The target is a cupin domain-containing protein from Lactobacillaceae.

Target sequence: MNITEPKSQFGLGQKITNNPYYNGTIWTHEIPNFEYPMIASSITFSPGVRNNWHSQPSARILMVTDGEGWYQEQGKAAKHLTVGDIVKVPAGVKYWHGATKDSYFTHLILEDWSNSKPIWSDPVSDAEYNLLS

Starting nanobody, numbered sequentially along its chain: QVQLVESGGGLVQPRGSLRLSCAASGFTLPIRYMSWYRQAPGKEREMVSTILTRYDKPNYSDSVKGRFTISRDNAKNTVYLHMNSLKPEDTAVYYCNAYQFGEEPWGQGTQVTVSS

The two are predicted to dock like this:
Amino acid sequence: MNITEPKSQFGLGQKITNNPYYNGTIWTHEIPNFEYPMIASSITFSPGVRNNWHSQPSARILMVTDGEGWYQEQGKAAKHLTVGDIVKVPAGVKYWHGATKDSYFTHLILEDWSNSKPIWSDPVSDAEYNLLS
Amino acid sequence: QVQLVESGGGLVQPRGSLRLSCAASGFTLPIRYMSWYRQAPGKEREMVSTILTRYDKPNYSDSVKGRFTISRDNAKNTVYLHMNSLKPEDTAVYYCNAYQFGEEPWGQGTQVTVSS
Repeated sequence: MNITEPKSQFGLGQKITNNPYYNGTIWTHEIPNFEYPMIASSITFSPGVRNNWHSQPSARILMVTDGEGWYQEQGKAAKHLTVGDIVKVPAGVKYWHGATKDSYFTHLILEDWSNSKPIWSDPVSDAEYNLLS
Repeated sequence: QVQLVESGGGLVQPRGSLRLSCAASGFTLPIRYMSWYRQAPGKEREMVSTILTRYDKPNYSDSVKGRFTISRDNAKNTVYLHMNSLKPEDTAVYYCNAYQFGEEPWGQGTQVTVSS
């Protein structure tokens, strides 16, 4: 279901408007009380906003909590994401994700802090993104 | 605005020691990693040492392991690079770098010169 404003049941957190690896406004909130090496965050994307292609050395888990988004691994078709969807991103796999053009998009992310630094690559162009429905 | 300010560079004799400092300010999110990189003239910038700030877990390149120590002030967003047994090949501009969610700011660098 589309949402027309940013929201997160876990807290919206810090607004970020000038990140070089995202093409628009996002919010991020680190969820407290996880033990080493686990970290969890709530991330909210504005409509049409997505990150660049990237990978990281450890697996991540994304859990959709609000709105609608896209997830795409390199060489595979994009998957449309809705509330309740869970994506396991394998270690070393190049991917991107973000909001649909008509909705804000919020997900939790679980990751291994000790080995979580991403390797960033190219933006997802408007041409590629606009081919998604 | 996020800022990283390096200090402590200078001219030192072989087998000497220096301590570099990097003070971070303006961060509104937890910093995940703080790192030292260096770049000698005509060479690519290379990682020297990284520390996972939440857990104080250091890592080192092979070229400095056993000679350099990265540490962090427990009360501040400041990291240090303690450089011992310095060699002429350690001569470079040393840069501080931090990573927080989606941002990777850099400092302006501090020159370290080890005389031959």

All structures here are computed rather than measured, so every effect on binding is a prediction.

The first mutant is p.Lys57Val, in the binder's CDR2. The starting design has no reliable placement on the target, so Lys57 has no known partners. The variant is predicted to bind less strongly. Its placement is also uncertain, leaving no contacts to explain the cost of trading a flexible, charged side chain for a short, hydrophobic one.

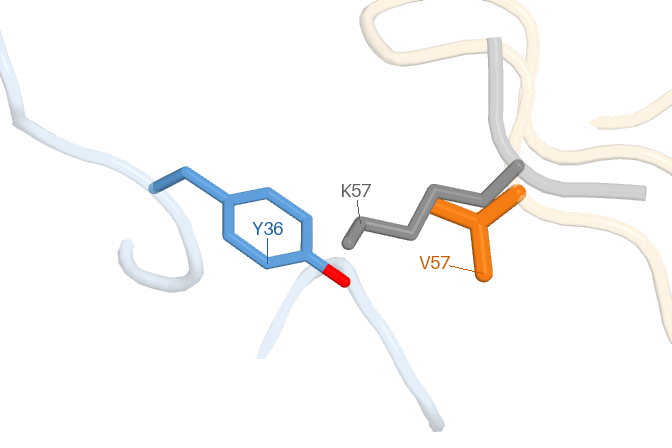
The p.Lys57Val site with target Tyr36, showing the old side chain in gray, the new one in orange and target residues in blue. Only one of the repeated predictions is pictured each time, with dashes for its possible hydrogen bonds; the discussion ignores those that don't recur across predictions.

Also in CDR2, p.Tyr55His replaces a tyrosine whose partners are likewise unknown. In silico, it should leave affinity about where it is. Histidine keeps a polar aromatic ring, but the binder still finds no definite position, and the starting design stays.

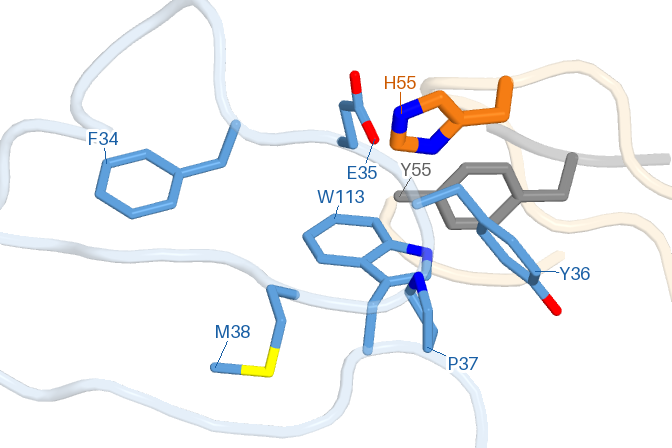
The p.Tyr55His site with target Glu35, Tyr36, Met38 and Trp113.

With p.Leu52Ile, another CDR2 residue without assignable contacts changes to its isomer. The predicted consequence is that binding improves, making this the best design so far. The binder now has a credible pose, with Ile52 against the target's loop residue Trp113. Isoleucine branches closer to the backbone than leucine, which may suit that ring or steady CDR2.

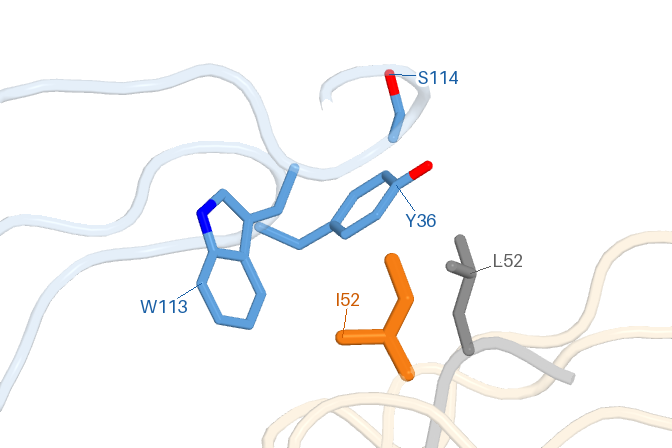
The p.Leu52Ile site with target Tyr36, Trp113 and Ser114.

In CDR3, p.Phe101Ser removes a ring that lies among target Ile16, Tyr22, Ile26 and Thr28, while the residue's backbone hydrogen-bonds to target Asn19. Predicted binding strength is lower than for the best design so far. The pose becomes unreliable, and Phe101 stays. This arrangement probably leans on the ring to cover a largely hydrophobic patch, which serine is too small to do.

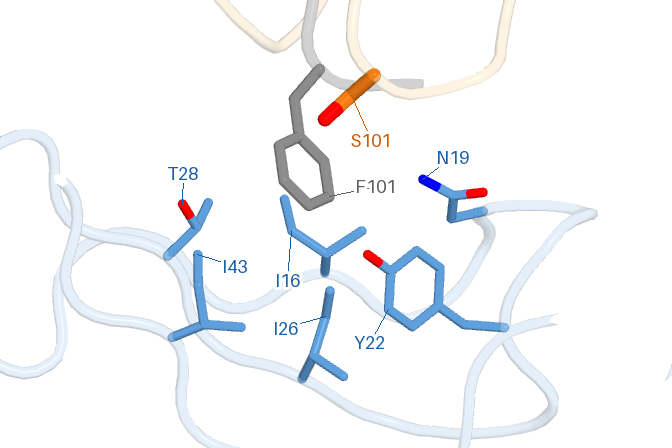
The p.Phe101Ser site with target Ile16, Tyr22, Ile26 and Thr28.

The mutant p.Pro30Arg/p.Glu103Thr changes a CDR1 proline with no lasting target contact and a CDR3 glutamate that grazes target Asn18. Introducing the pair increases predicted affinity, and both are carried forward. Arg30 forms a salt bridge with the target's Glu30, and Thr103 rests on target Pro20. Either could supply the gain, which comes even though binder Arg32 now sits near another positive charge, target Arg60.

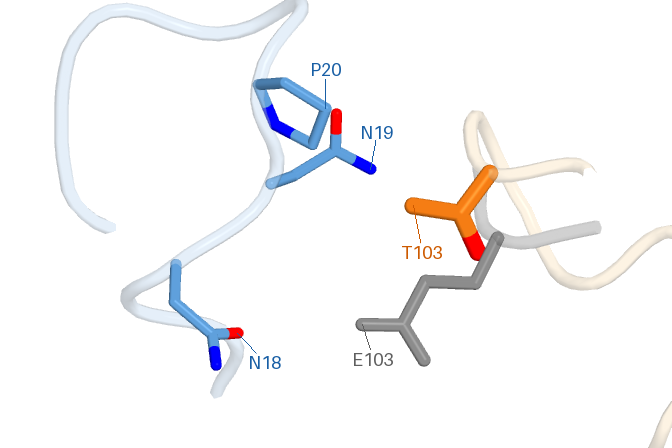
The p.Glu103Thr site with target Asn18, Asn19 and Pro20.

Next, p.Ile52Leu restores the original residue where isoleucine touches target Tyr36 and Trp113. If it is made, the binder is expected to bind worse. Leucine keeps Trp113 but loses Tyr36, and binder Arg54 leaves target Ile39. Binder Arg32 also moves away from target Arg60, but that apparently does not compensate. Ile52 stays, having beaten leucine in both backgrounds, which suggests that shape matters here.

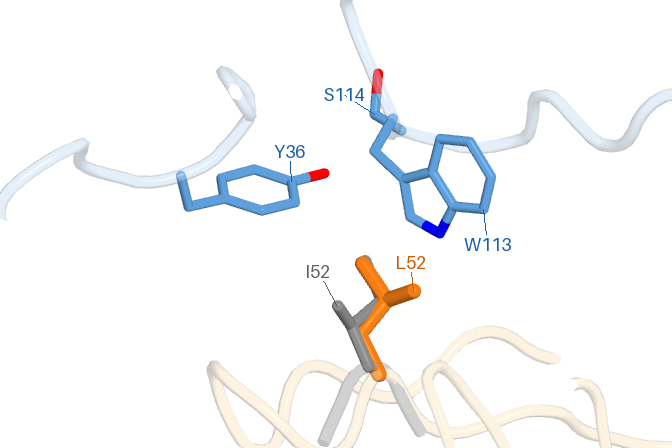
The p.Ile52Leu site with target Tyr36, Trp113 and Ser114.

In p.Leu29Phe/p.Phe101Ser, the CDR1 leucine being replaced touches target Gln14, Ile16 and Thr28. Binder Phe101 covers target Ile16, Tyr22, Ile26 and Ile43, and its backbone bonds to target Asn19. The variant is predicted to bind much less strongly and is set aside. No dependable pose remains. Both residues meet target Ile16, so enlarging one while shrinking the other may upset a shared hydrophobic cluster.

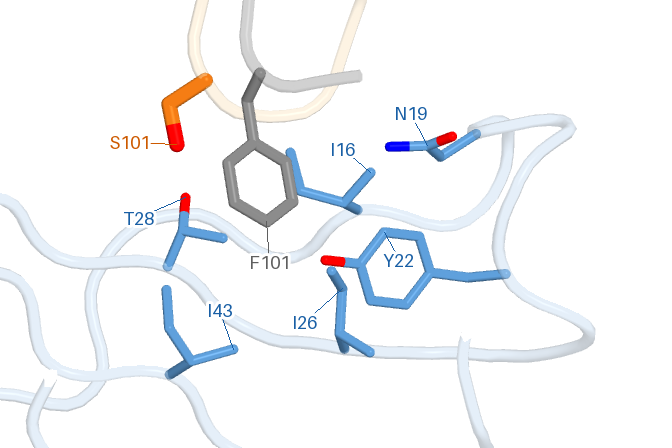
The p.Phe101Ser site with target Ile16, Tyr22, Ile26 and Ile43.

The mutant p.Arg54Asn/p.Asn97Lys alters CDR2 and CDR3. Binder Arg54 pairs with target Glu30 and lies along target Ile39 and Trp113, while binder Asn97 brushes target Lys117. In silico, the pair should lower affinity sharply, and it is dropped. The binder's placement becomes uncertain. Asparagine lacks arginine's reach and charge, and the new lysine could be repelled by target Lys117, but these effects cannot be separated.

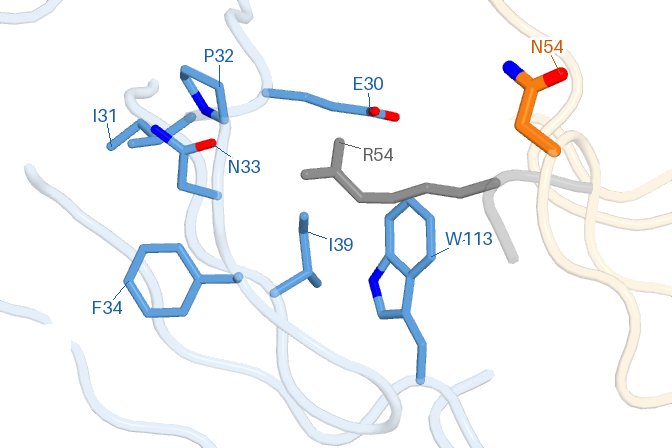
The p.Arg54Asn site, with the variant laid onto the earlier pose, beside target Glu30, Ile39 and Trp113.

With p.Leu29Glu/p.Tyr33Phe/p.Glu104Phe, the binder's Leu29 again changes beside target Gln14, Ile16 and Thr28. Binder Tyr33 hydrogen-bonds to target Ser116 and the Trp113 backbone and touches target Lys117, which forms a salt bridge with binder Glu104. Here the prediction is that binding worsens greatly, so none is kept. The model no longer settles on a pose. Plausible causes are a charge beside hydrophobic Ile16, the missing tyrosine hydroxyl and the missing partner for Lys117.

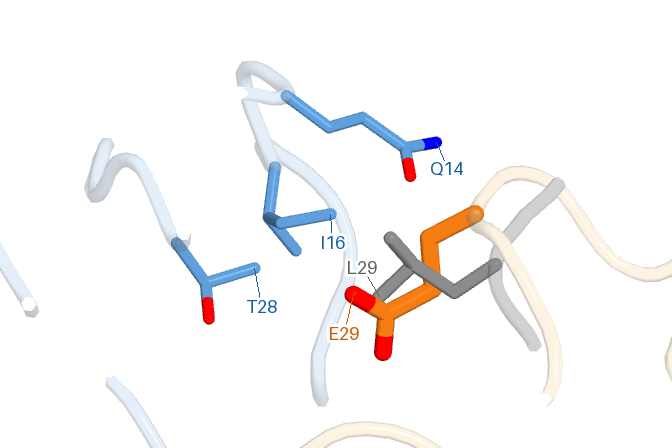
The p.Leu29Glu site with target Gln14, Ile16 and Thr28.

In CDR3, p.Tyr99Trp/p.Gly102Trp replaces a tyrosine resting on target Lys117 and Pro118 and a glycine that skims target Asn19, Pro20, Tyr21 and Trp120. Computed binding seems weaker than for the best design so far, which stands. The mutant cannot be placed with confidence. Such bulky rings may crowd the interface, particularly where glycine lets the backbone approach the target closely.

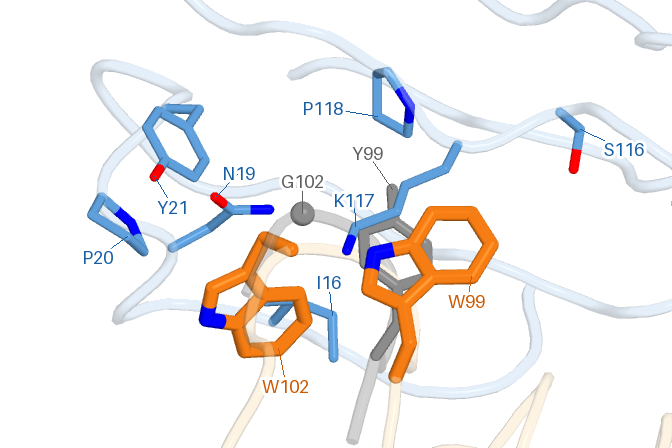
The p.Tyr99Trp/p.Gly102Trp sites with target Asn19, Pro20, Tyr21, Lys117 and Pro118.

The mutant p.Arg32Tyr/p.Tyr33Trp/p.Tyr55Phe spans CDR1 and CDR2. Binder Arg32 pairs with target Glu111, touches Trp113 and lies near Arg60. Binder Tyr33 bonds to target Trp113 and Ser116, and binder Tyr55 touches target Glu35 and Tyr36 and bonds to the Met38 backbone. Introducing these substitutions decreases predicted affinity, and they are discarded. All the new rings still pack: Tyr32 on target Trp113, Trp33 on target Trp113, Lys117 and Pro118, and Phe55 on target Glu35, Tyr36 and Ile39. However, the salt bridge and hydrogen bonds vanish, and binder Tyr99 and Glu104 stop packing on target Lys117. The added packing apparently cannot repay these losses.

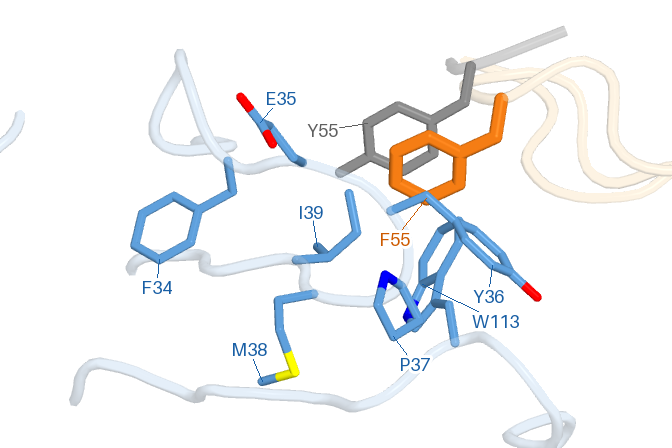
The p.Tyr55Phe site with target Glu35, Tyr36, Met38 and Ile39.

In p.Leu29Phe/p.Ile52Glu/p.Phe101Ser, the binder's Leu29 and Phe101 start in their cluster around target Ile16, and its Ile52 against target Tyr36 and Trp113. If these substitutions are made, the binder is expected to bind far better, and all are carried forward. The pose shifts. Glu52 both packs on and hydrogen-bonds to target Trp113, Phe29 lies on target Gln14 and Thr28, and Ser101 bonds to target Glu111 and, through its backbone, Thr28. Binder Gln1, Val2 and Gly26 gain bonds to target Thr17, Asn18 and Gln14, respectively, while binder Arg54 loses its salt bridge and binder Tyr33 its bond to target Ser116.

Without Glu52, the other two substitutions fared very badly in this same background, so glutamate makes the difference in their company, though it is untested alone. It may favor an arrangement in which position 101 faces polar partners and no longer needs a ring.

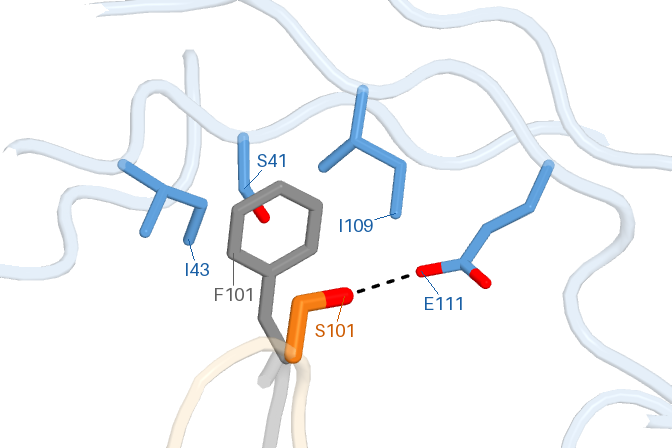
The p.Phe101Ser site, with the old binder laid onto the new pose, beside target Ser41, Ile43, Ile109 and Glu111.

The mutant p.Phe29His/p.Arg54Phe replaces a phenylalanine on target Gln14 and Thr28 and an arginine on target Tyr36 and Trp113. It is predicted to bind about as strongly and is not adopted. The binder's His29 moves to the target's His29 and Glu30, binder Arg30 stops packing on that glutamate, and Phe54 keeps both of arginine's partners. Position 54 may now need bulk more than charge, although opposing effects could be cancelling.

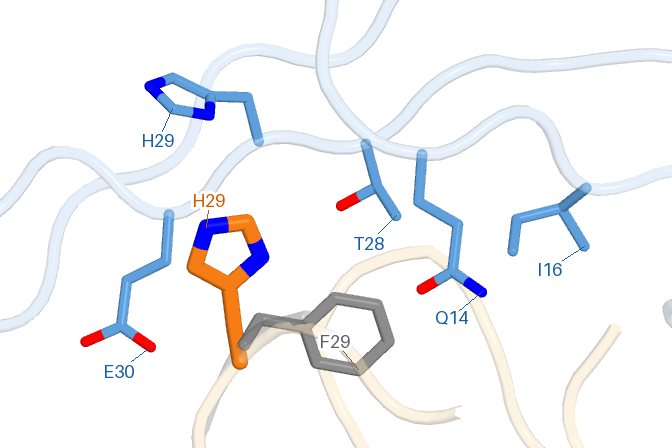
The p.Phe29His site with target Gln14, Thr28, His29 and Glu30.

In CDR2, p.Tyr55Ser shortens a residue that now only grazes target Tyr36. In silico, it should lower affinity greatly, so Tyr55 stays. Serine holds no lasting contact, and the distant bonds from binder Gln1, Val2 and Gly26 disappear. The light local contact does not explain so large a loss; the ring may help support the whole pose.

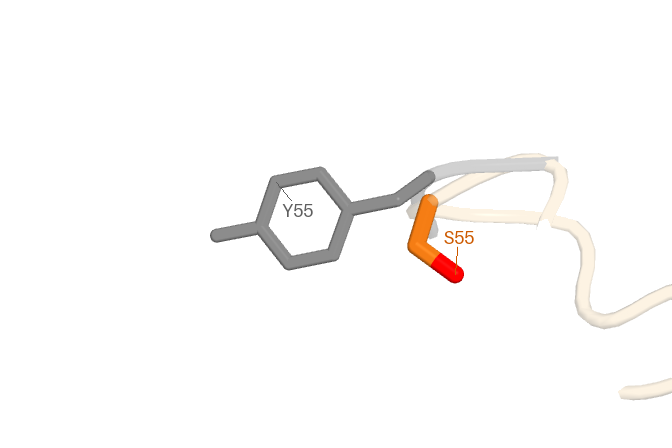
The p.Tyr55Ser site, with the old binder laid onto the new pose and no target residue near enough to draw.

In CDR3, p.Gln100Ser shortens a residue in faint contact with target Glu30, Ile39 and Ser41. The modelled result is that binding improves, and Ser100 is carried forward. Serine has no regular partner, but binder Phe29 now reaches target Ile16, while binder Val2 loses its bond to target Asn18. Removing a long polar side chain that makes no bond to the target may let the surfaces settle together.

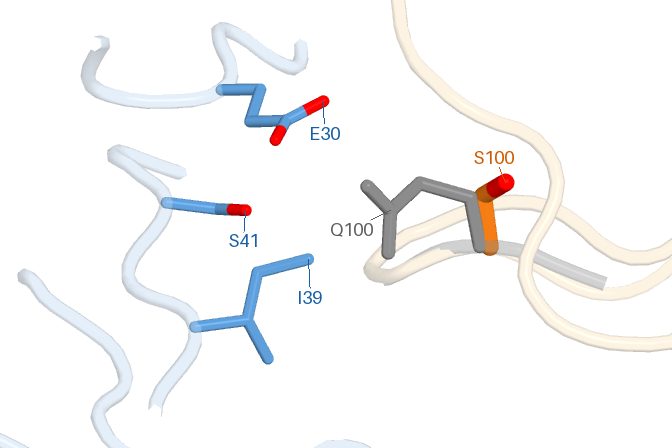
The p.Gln100Ser site with target Glu30, Ile39 and Ser41.

The substitution p.Phe27Tyr adds a hydroxyl to a CDR1 ring that brushes target Gln14. Predicted binding strength falls below that of the best design so far, and Phe27 stays. Tyrosine packs on that glutamine, and binder Gln1 gains contacts with target Ile16, Thr17 and Asn18. However, binder Gly26 and Thr28 lose their hydrogen bonds to target Gln14, and those bonds are probably worth more than the new contacts.

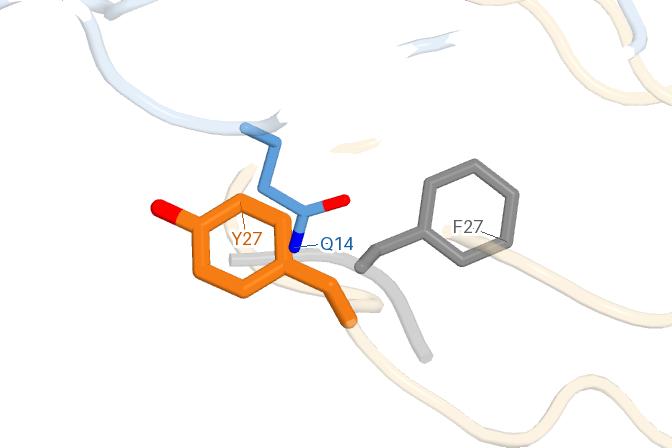
The p.Phe27Tyr site with target Gln14.

The mutant p.Arg30Ser/p.Arg32Ile removes two CDR1 charges. Binder Arg30 forms a salt bridge and a backbone bond with target Glu30 and touches Trp113. Binder Arg32 pairs with target Glu111, bonds to Ser116 and the Asp112 backbone, and lies on Ile39 and Trp113. Introducing the pair increases predicted affinity, and both are kept. Ser30 holds target Glu30 through side chain and backbone and still touches Trp113. Ile32 packs on target Ile39 and Trp113 and bonds to the latter through its backbone. Binder Tyr99 gains a bond to target Glu111, and binder Tyr33 one to the Trp113 backbone. Compact residues may allow a closer fit that outweighs the lost salt bridges, though neither can be credited alone.

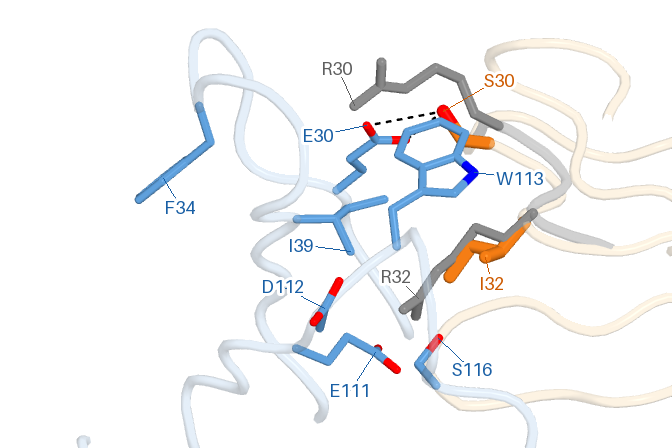
The p.Arg30Ser/p.Arg32Ile sites with target Glu30, Ile39, Glu111 and Trp113.

This is the best design overall, predicted to bind far better than the start and with a confidently modelled interface. It carries p.Leu29Phe/p.Pro30Ser/p.Arg32Ile/p.Leu52Glu/p.Gln100Ser/p.Phe101Ser/p.Glu103Thr.

Final sequence: QVQLVESGGGLVQPRGSLRLSCAASGFTFSIIYMSWYRQAPGKEREMVSTIETRYDKPNYSDSVKGRFTISRDNAKNTVYLHMNSLKPEDTAVYYCNAYSSGTEPWGQGTQVTVSS

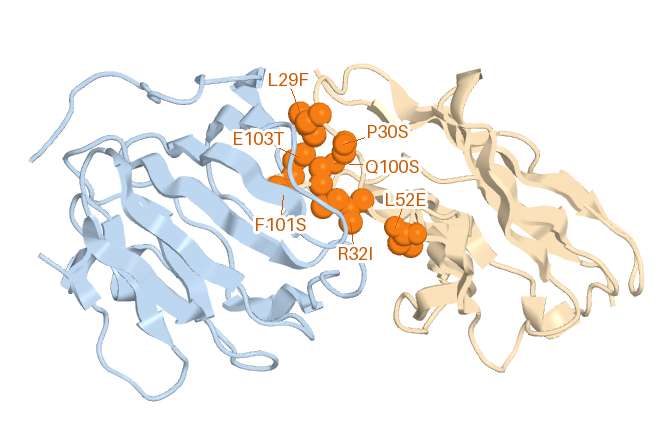
The final complex, with the target pale blue, the binder pale orange and side chains that differ from the start as orange spheres.

The predictions favor a binder that surrounds the target's Trp113 with packing and hydrogen bonds, using a small polar residue at binder position 30, a compact hydrophobic one at 32, tyrosine at 33, glutamate at 52 and a large side chain at 54. Binder Tyr55 rests on target Tyr36 and should keep its ring. Along the target's strands, they favor binder Phe29 over Gln14, Ile16 and Thr28, with binder Gly26 and Thr28 bonded to Gln14.

In CDR3, the favored pattern is small residues at positions 100 to 103, flanked by larger polar ones. Binder Tyr99 bonds to target Arg60 and Glu111, Ser101 to target Ser41 and Glu111, and Gly102 and Thr103 to target Asn19. The binder's acidic Glu104 joins its Asn97 and framework Tyr37 around target Lys117, while framework Trp106 meets target Pro20 and Tyr21.

The predictions argue against leucine at binder position 52, tyrosine at 27 and serine at 55, and against serine at 101 without its accompanying substitutions. More tentatively, since these were tested only in combinations, they disfavor tryptophans at 99 and 102, positive charge facing target Lys117, an acid at 29 and loss of the Tyr33 hydroxyl.